The target was a bacterial HTH cro/C1-type domain-containing protein.

Target sequence: MNGAPVHQIDSARRNPLDEQHSMARLVRELRQLTGLTQEKFAARLGVTFPTINRWENDRAKPSPLALEKIESLLRSLGDKGEALHKAYFEKEA

Starting minibinder sequence: SIKIERREVEVDGEKITVFFVIDPELKNEELSKLTKEELELRRKLAEKNGLPEENVVVAISGPGFRLEEMTEEDIKDFAKMKLEDYPEMMKELQ

This is the structural model for those sequences.
């Protein structure tokens, strides 16, 4: 259902909801790279799996501390995580 | 002792039964190693309860998990995502 054209990007500013959706996508993609179910992924990050579930479904946003754990896990994946790390954690040069 | 809680939700028009298996002695590092055991438990619980395996979801969790923290919507979201995970988990055992 993402039929909306990507080239409709005339908005002058980023919408806070767009940032929340980006975090949900980040969490889901990182989990997919690890091959873990939500409960196993949560155990890896030291959070509860209802928390992971809510992040992935746009019902909550990871805290700054949680984002540090997410980035650390992503870095531990080496080359597999490089593209995702660039997309979400590196500034445009 | 191991505690099993059962919940039922509707996902995409199908009745999905979710079994929350809470093991008070399970360590987090051991959880990641239970893929085969989880799939076998899913099959056994489906058979024991007369349910199609494709409509059964299992979550194995340690003592920190509290089912009371999940709303019905949380459980629906979880079940849908878990059903999507099972094909990948089964490939890992080949």
């Amino acid at each position: 259902m993402n039929g909306a054209p990507v080239h409709q990007i005339d908005s002058a500013r980023r919408n806070p909801l767009d940032e929340q959706h980006s975090m949900a996508r980040l969490v889901r993609e990182l989990r997919q790279l690890t091959g873990l179910t939500q409960e196993k992924f949560a155990a890896r990050l030291g959070v509860t799996f209802p928390t992971i579930n809510r992040w992935e479904n746009d019902r909550a946003k990871p805290s700054p501390l949680a984002l540090e754990k997410i980035e650390s896990l992503l870095r531990s994946l080496g080359d597999k995580g490089e593209a995702l790390h660039k997309a979400y954690f590196e500034k445009e040069a | 002792s191991i505690k099993i809680e059962r919940r039922e939700v509707e996902v995409d028009g199908e009745k999905i039964t979710v079994f929350f298996v809470i093991d008070p002695e399970l360590k987090n590092e051991e959880l990641s190693k239970l893929t085969k055991e989880e799939l076998e438990l899913r099959r056994k619980l489906a058979e024991k309860n007369g349910l199609p395996e494709e409509n059964v979801v299992v979550a194995i969790s340690g003592p920190g998990f509290r089912l009371e923290e999940m709303t019905e919507e949380d459980i629906k979201d979880f079940a849908k995502m878990k059903l999507e995970d099972y094909p990948e988990m089964m490939k890992e055992l080949q």

All structures and outcomes described here were predicted by a model, and none was measured experimentally.

## Variant 1: M81W+K82M

Two neighbors in binder helix 3 were mutated, M81 to a bulkier tryptophan and K82 to an uncharged methionine. The starting design could not be placed reliably on the target, so neither had assignable contacts. The predicted interface for M81W+K82M was likely worse than that of the parent sequence, which was retained. The variant also lacked a dependable pose, and the effects of added bulk and lost charge could not be separated.

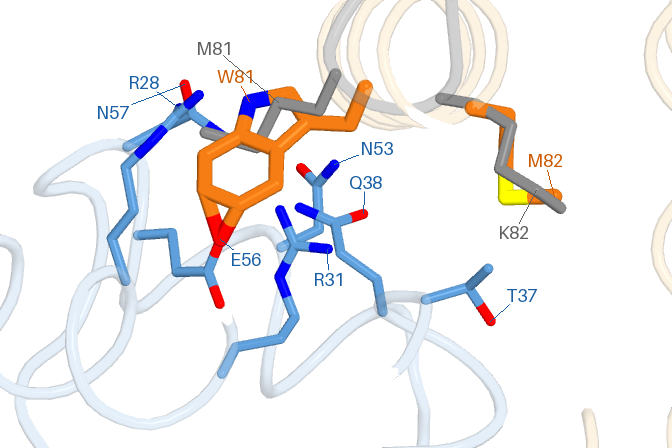
M81W+K82M, with old side chains in gray, new ones in orange, and target R28, R31, T37, Q38, N53, E56 and N57 in blue. Throughout, dashed lines are the polar contacts of just the one model drawn; only those that persist from model to model count as bonds in the text.

## Variant 2: F20I

In binder strand 2, the aromatic F20, whose contacts were undetermined, became a smaller, branched isoleucine. F20I was predicted to be a setback and was not kept. Isoleucine generally suits strands, so losing the ring may have mattered more than backbone preference, but no trustworthy complex was available to show this.

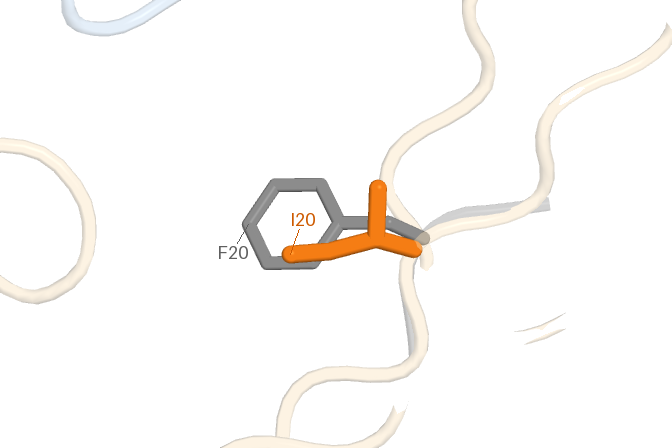
F20I, with the old binder superimposed on the new pose and no target residue near enough to draw.

## Variant 3: D74A+E84L

Two acidic residues of binder helix 3, neither with a known partner, were replaced by nonpolar ones. D74A+E84L was computed to destabilize the complex and was discarded. The binding mode stayed uncertain, and the decline could not be assigned to either mutation.

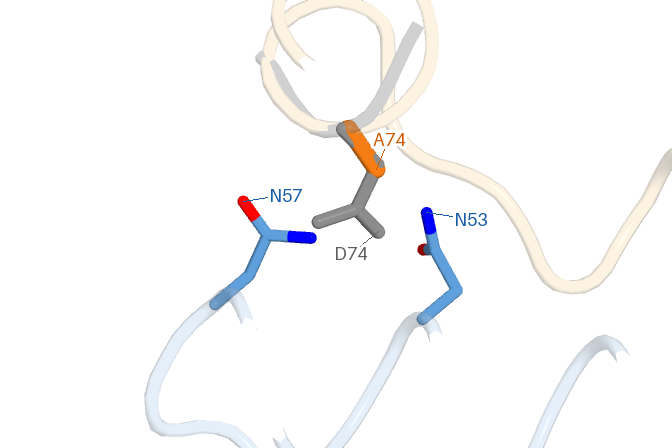
D74A near target N53 and N57, with the old binder overlaid on the new pose.

## Variant 4: F65L

Binder loop residue F65, which had no established contacts, was changed to leucine. F65L was predicted to disfavor binding, and the parent sequence stood. Leucine preserved hydrophobic character without the ring, but the placement was too uncertain to explain the result.

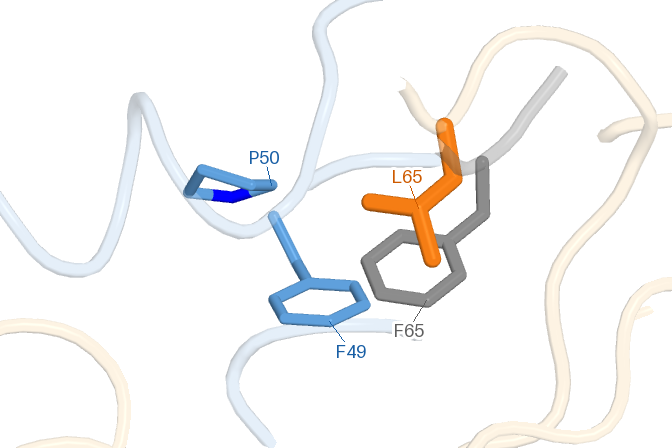
F65L with target F49 and P50.

## Variant 5: D85T

D85 in binder helix 3, also without defined contacts, became threonine. The model estimated that D85T diminished binding, and it was dropped. No reliable pose emerged. Loss of the negative charge and the low helix propensity of threonine were both possible causes.

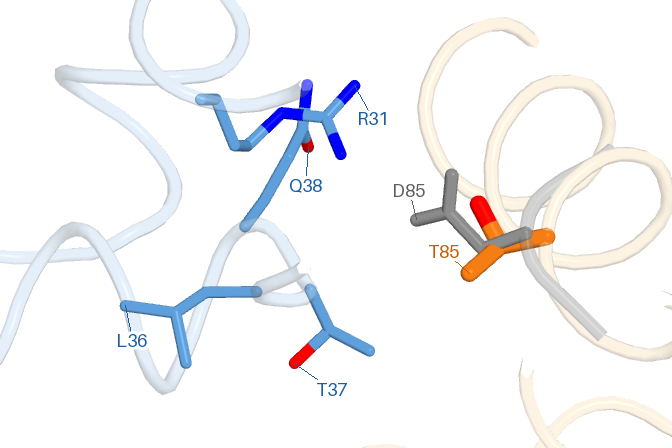
D85T with target R31, L36, T37 and Q38.

## Variant 6: L31Y+T35Y

Tyrosines replaced L31 in binder helix 1 and T35 in helix 2, whose positions relative to the target were unresolved. Carrying L31Y+T35Y, the binder was expected to attach less firmly, so neither mutation was kept. Two large rings may have been hard to accommodate, although the modelled complex was too uncertain to confirm crowding.

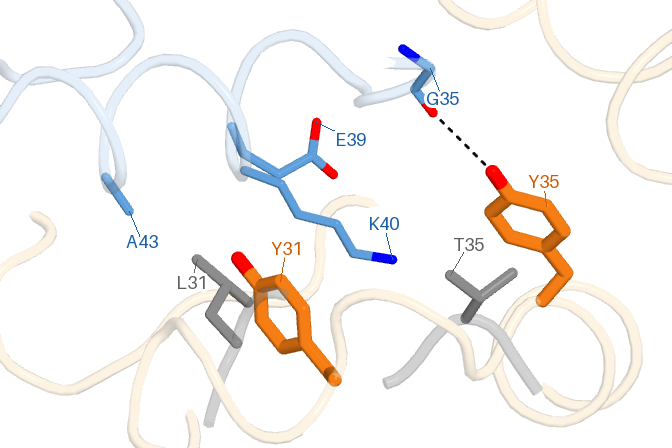
L31Y+T35Y with target G35, E39, K40 and A43.

## Variant 7: D77W+M81D

This pair moved an aspartate one turn along binder helix 3 and put tryptophan in its former place. Neither original residue had assignable contacts. The predicted interface for D77W+M81D was about equal to that of the parent sequence, which was retained. Without a credible pose, two neutral mutations could not be distinguished from two that offset each other.

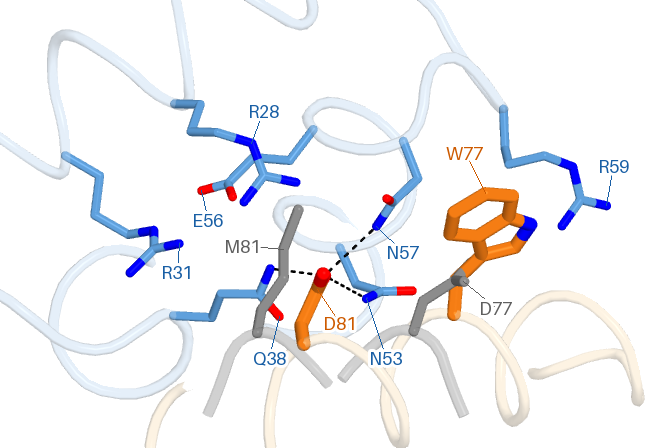
D77W+M81D with target R28, R31, Q38, N53, E56, N57 and R59.

## Variant 8: D77E

Binder D77, its partners undetermined, was lengthened by one methylene group with its charge preserved. D77E was a likely setback in the predictions and was set aside. Glutamate usually suits a helix better than aspartate does, and no dependable contacts accounted for the decline.

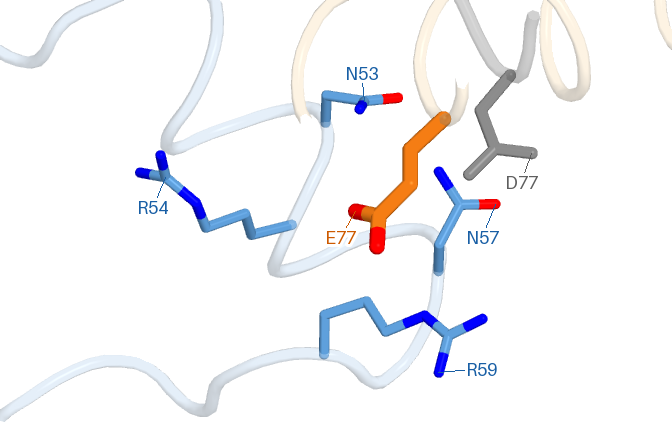
D77E with target N53, R54, N57 and R59.

## Variant 9: F78I

F78 in binder helix 3, with no established target contact, became isoleucine. F78I was computed to destabilize the complex and was not adopted. The pose remained unresolved. A smaller, β-branched side chain may have offered less packing surface or fitted the helix less well.

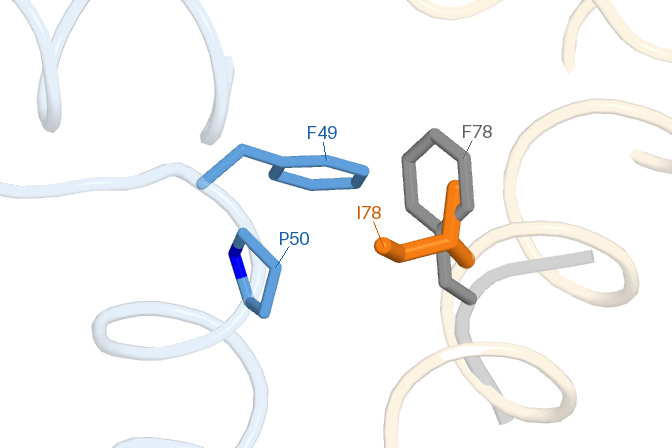
F78I near target F49 and P50, with the old binder superimposed on the new pose.

## Variant 10: D74N

Binder D74 in helix 3, without assignable contacts, was replaced by its neutral amide counterpart. D74N was predicted to disfavor binding and was discarded. This variant could not be placed reliably either. Because asparagine nearly matches aspartate in size, the result suggested a role for the charge, consistent with D74A+E84L.

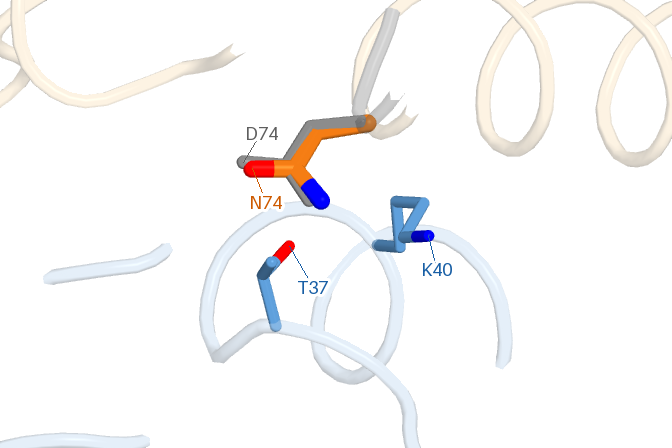
D74N near target T37 and K40, with the old binder overlaid on the new pose.

## Variant 11: M81N+E88R

In binder helix 3, M81 became a shorter, polar asparagine, and the charge at E88 was reversed. Neither original residue had known partners. The model estimated that M81N+E88R greatly boosted binding, and this variant became the parent sequence.

The binder now adopted a well-defined pose. Its N81 rested against target Q38, while its R88 lay against target G35 and hydrogen-bonded to that residue's backbone. A small amide plausibly suited the polar surface around Q38, and arginine could reach a backbone left accessible by glycine. Neither mutation was tested alone, so the gain belonged to the pair.

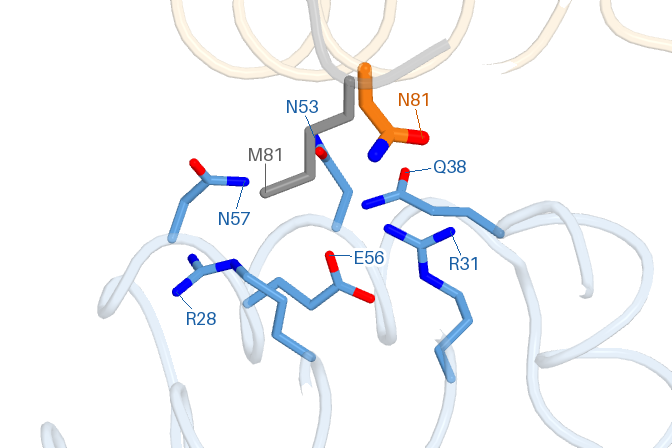
M81N with target R28, R31, Q38, N53, E56 and N57.

## Variant 12: N28E+M70Q

Glutamate replaced N28 in binder helix 1, which had touched target A43 and hydrogen-bonded to its backbone. Glutamine replaced binder loop residue M70, which had packed against target F49 and P50. Carrying N28E+M70Q, the binder was expected to attach less firmly, and the pair was dropped.

E28 still touched A43 but lacked the hydrogen bond, and Q70 reached only P50. Elsewhere, binder T35 lost its hydrogen bond to target K40 and binder D74 its packing with target R54, while the backbone of binder I60 gained a hydrogen bond to target E39. Either mutation could have been responsible, since a carboxylate cannot donate a hydrogen bond and glutamine is a poorer partner than methionine for an aromatic ring.

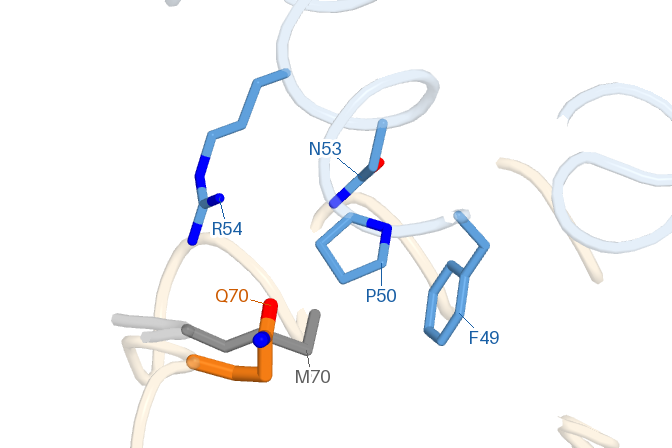
M70Q with target F49, P50, N53 and R54.

## Variant 13: E38D+I60V

Both mutations shortened a side chain by one carbon. E38 in binder helix 2 had sat near the like-charged target E39, which I60 in binder strand 3 had only grazed. The predicted interface for E38D+I60V was comparable to that of the parent sequence, which was kept.

D38 formed a salt bridge with target K40 but stayed close to E39. The V60 backbone hydrogen-bonded to E39, whereas binder F78 lost its packing against that residue. These gains and losses may have cancelled, with the charge repulsion left unrelieved.

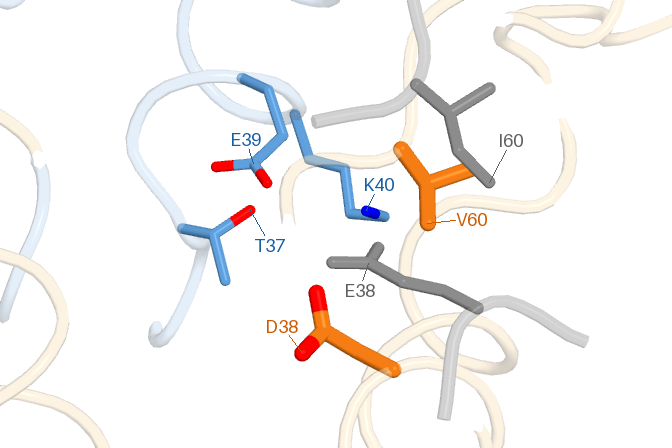
E38D+I60V with target T37, E39 and K40.

## Variant 14: T71W+R88T

Binder loop residue T71, which had no persistent target contact, became tryptophan. Binder R88, which had packed against target G35 and hydrogen-bonded to its backbone, became threonine. T71W+R88T was predicted to be a large setback and was rejected.

The binder could no longer be positioned with confidence. The bulky tryptophan may have disturbed the loop leading into helix 3, or threonine may have weakened that helix. The paired result did not establish that the G35 contact was necessary.

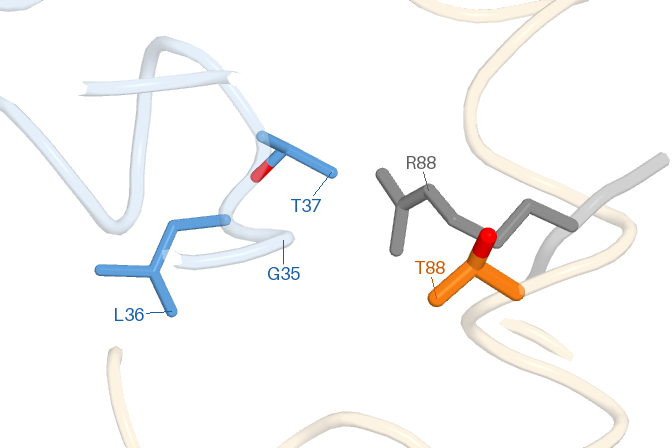
R88T with target G35, L36 and T37.

## Variant 15: F65Y

A hydroxyl group was added to binder F65, whose ring had lain against target F49 and P50. F65Y was computed to destabilize the complex and was not carried forward. Y65 kept no consistent contact with the target. The longer side chain, with its polar tip, probably could not settle on this nonpolar patch, where a buried hydroxyl would need a hydrogen-bonding partner.

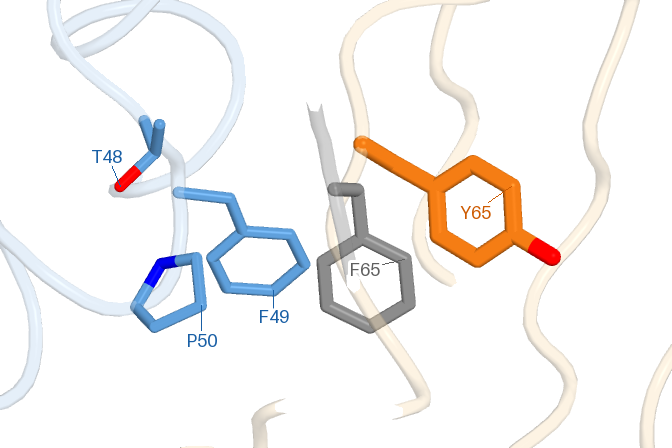
F65Y with target T48, F49 and P50.

## Variant 16: D74Q

Glutamine replaced binder D74, which had packed against target R54, formed a salt bridge with it, and hydrogen-bonded through its own backbone to target N53. D74Q was predicted to disfavor binding strongly, and the parent sequence was retained.

The variant had no reliable binding mode. Alanine, asparagine and glutamine all removed the charge at position 74, and all appeared in poorer variants, although alanine was not tested alone. The carboxylate therefore probably helped hold helix 3 against a basic part of the target.

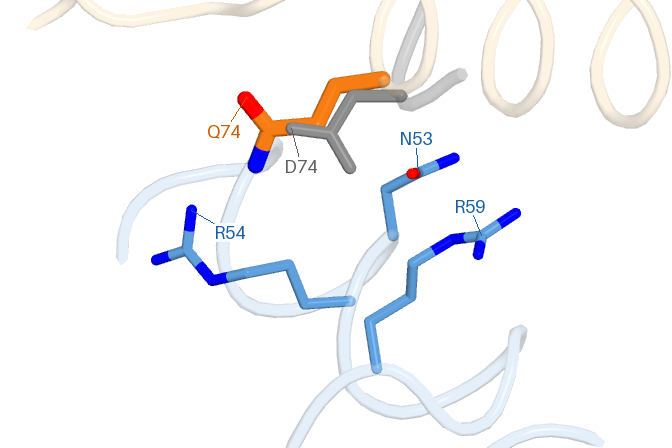
D74Q with target N53, R54 and R59.

## Variant 17: F65V

Binder F65, in contact with target F49 and P50, was reduced to valine. The model estimated that F65V boosted binding, and the mutation entered the parent sequence.

V65 preserved both contacts and also reached target T48. A compact, β-branched side chain may have let the loop sit closer to the patch. Hydrophobicity alone seemed insufficient, since leucine had fared worse than phenylalanine, though that comparison was made in the starting design.

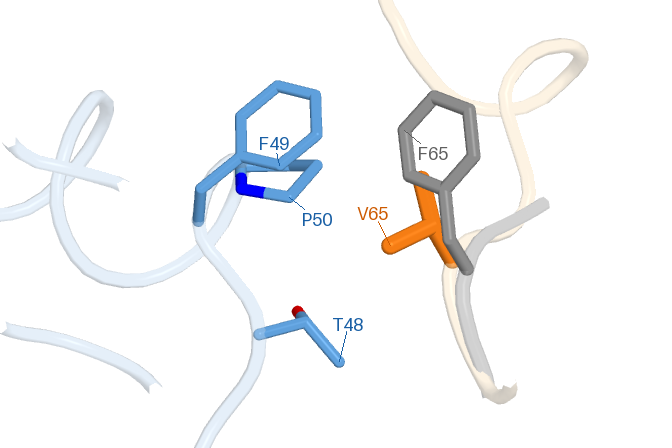
F65V with target T48, F49 and P50.

## Variant 18: S32L

S32 in binder helix 1, which had only brushed target K40, became leucine. Carrying S32L, the binder was expected to attach more firmly, and this variant became the parent sequence.

L32 packed against K40, presumably using the lysine's aliphatic stem as a hydrophobic surface that serine was too small and polar to cover. Leucine may also have stabilized the helix. These benefits apparently outweighed the loss of packing between binder L31 and target E39, and of a salt bridge between binder E38 and target K40.

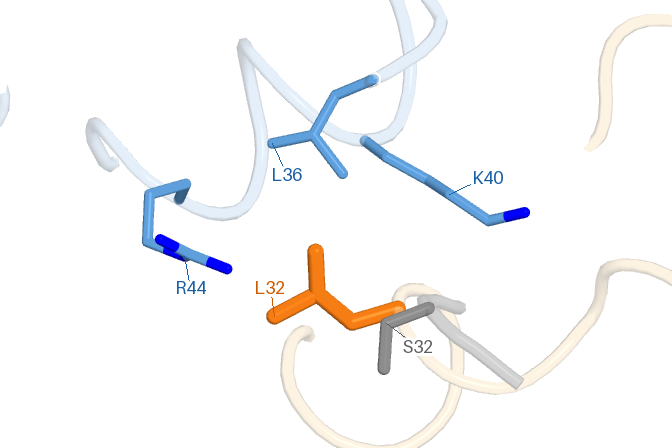
S32L with target L36, K40 and R44.

## Variant 19: R88D

The charge at binder position 88 was reversed. R88 had touched target G35 and hydrogen-bonded to its backbone, but had also sat near the positively charged target R31. The predicted interface for R88D was about equal to that of the parent sequence, so arginine was kept.

D88 made no lasting target contact. Binder L32 gained packing with target R44 and the backbone of binder F78 gained a hydrogen bond to target N53, while binder D74 lost a salt bridge with target R59. Relief of the repulsion may have balanced the lost G35 contact. Arginine thus appeared dispensable in this background, which indirectly suggested that M81N mattered more in variant 11.

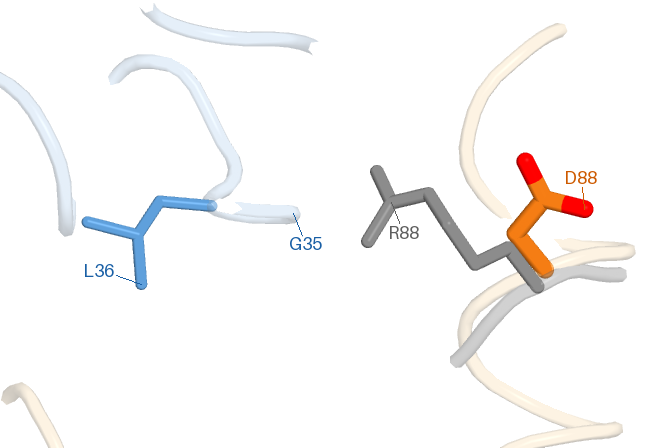
R88D with target G35 and L36.

## Final design and target preferences

The best-ranked design was variant 18, which carried S32L+F65V+M81N+E88R. It was predicted to bind far better than the starting design, and its interface was modelled with confidence.

Final sequence: SIKIERREVEVDGEKITVFFVIDPELKNEELLKLTKEELELRRKLAEKNGLPEENVVVAISGPGVRLEEMTEEDIKDFAKNKLEDYPRMMKELQ

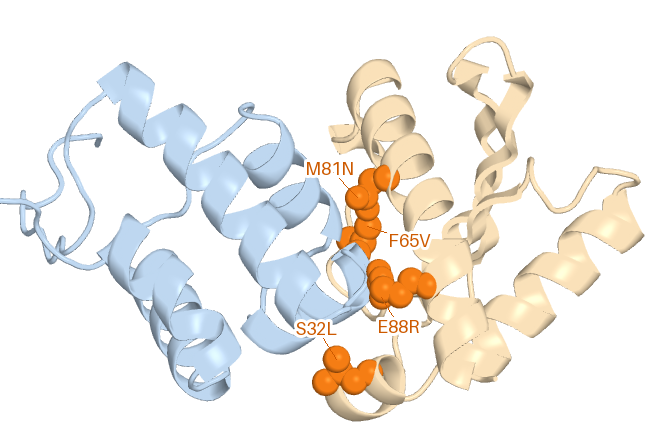
The whole final complex, with the target in pale blue, the binder in pale orange, and side chains that differ from the start as orange spheres.

The predictions favored nonpolar coverage of target F49 and P50. Binder V65 and M70 contacted both, and binder F20, A59, S61 and F78 also lay against F49. Compact valine was the best residue tried at position 65, whereas phenylalanine was preferred to isoleucine at positions 20 and 78 in the starting design.

Along binder helix 3, the modelled complex paired acidic side chains with target arginines. Binder E73, D74 and D77 formed salt bridges with target R59, and binder D85 with target R31. The evidence was strongest for aspartate at position 74, whose partner had been target R54 in an earlier parent sequence. A small amide suited position 81, where asparagine hydrogen-bonded to target R31 and touched Q38. Binder K82 supplied the countercharge for target E39 and, with binder M89, packed against target T37. Position 88 tolerated either arginine or aspartate.

Around target K40 and A43, the favored design had leucine at binder position 32 to pack against the lysine, with hydrogen bonds from binder T35 to K40 and from binder N28 to the A43 backbone.

The predictions argued against neutralizing binder D74, placing tyrosine or leucine at position 65, lengthening D77, or replacing D85 with threonine. They also disfavored N28E+M70Q, L31Y+T35Y, M81W+K82M and especially T71W+R88T, although these mutations were assessed only as pairs.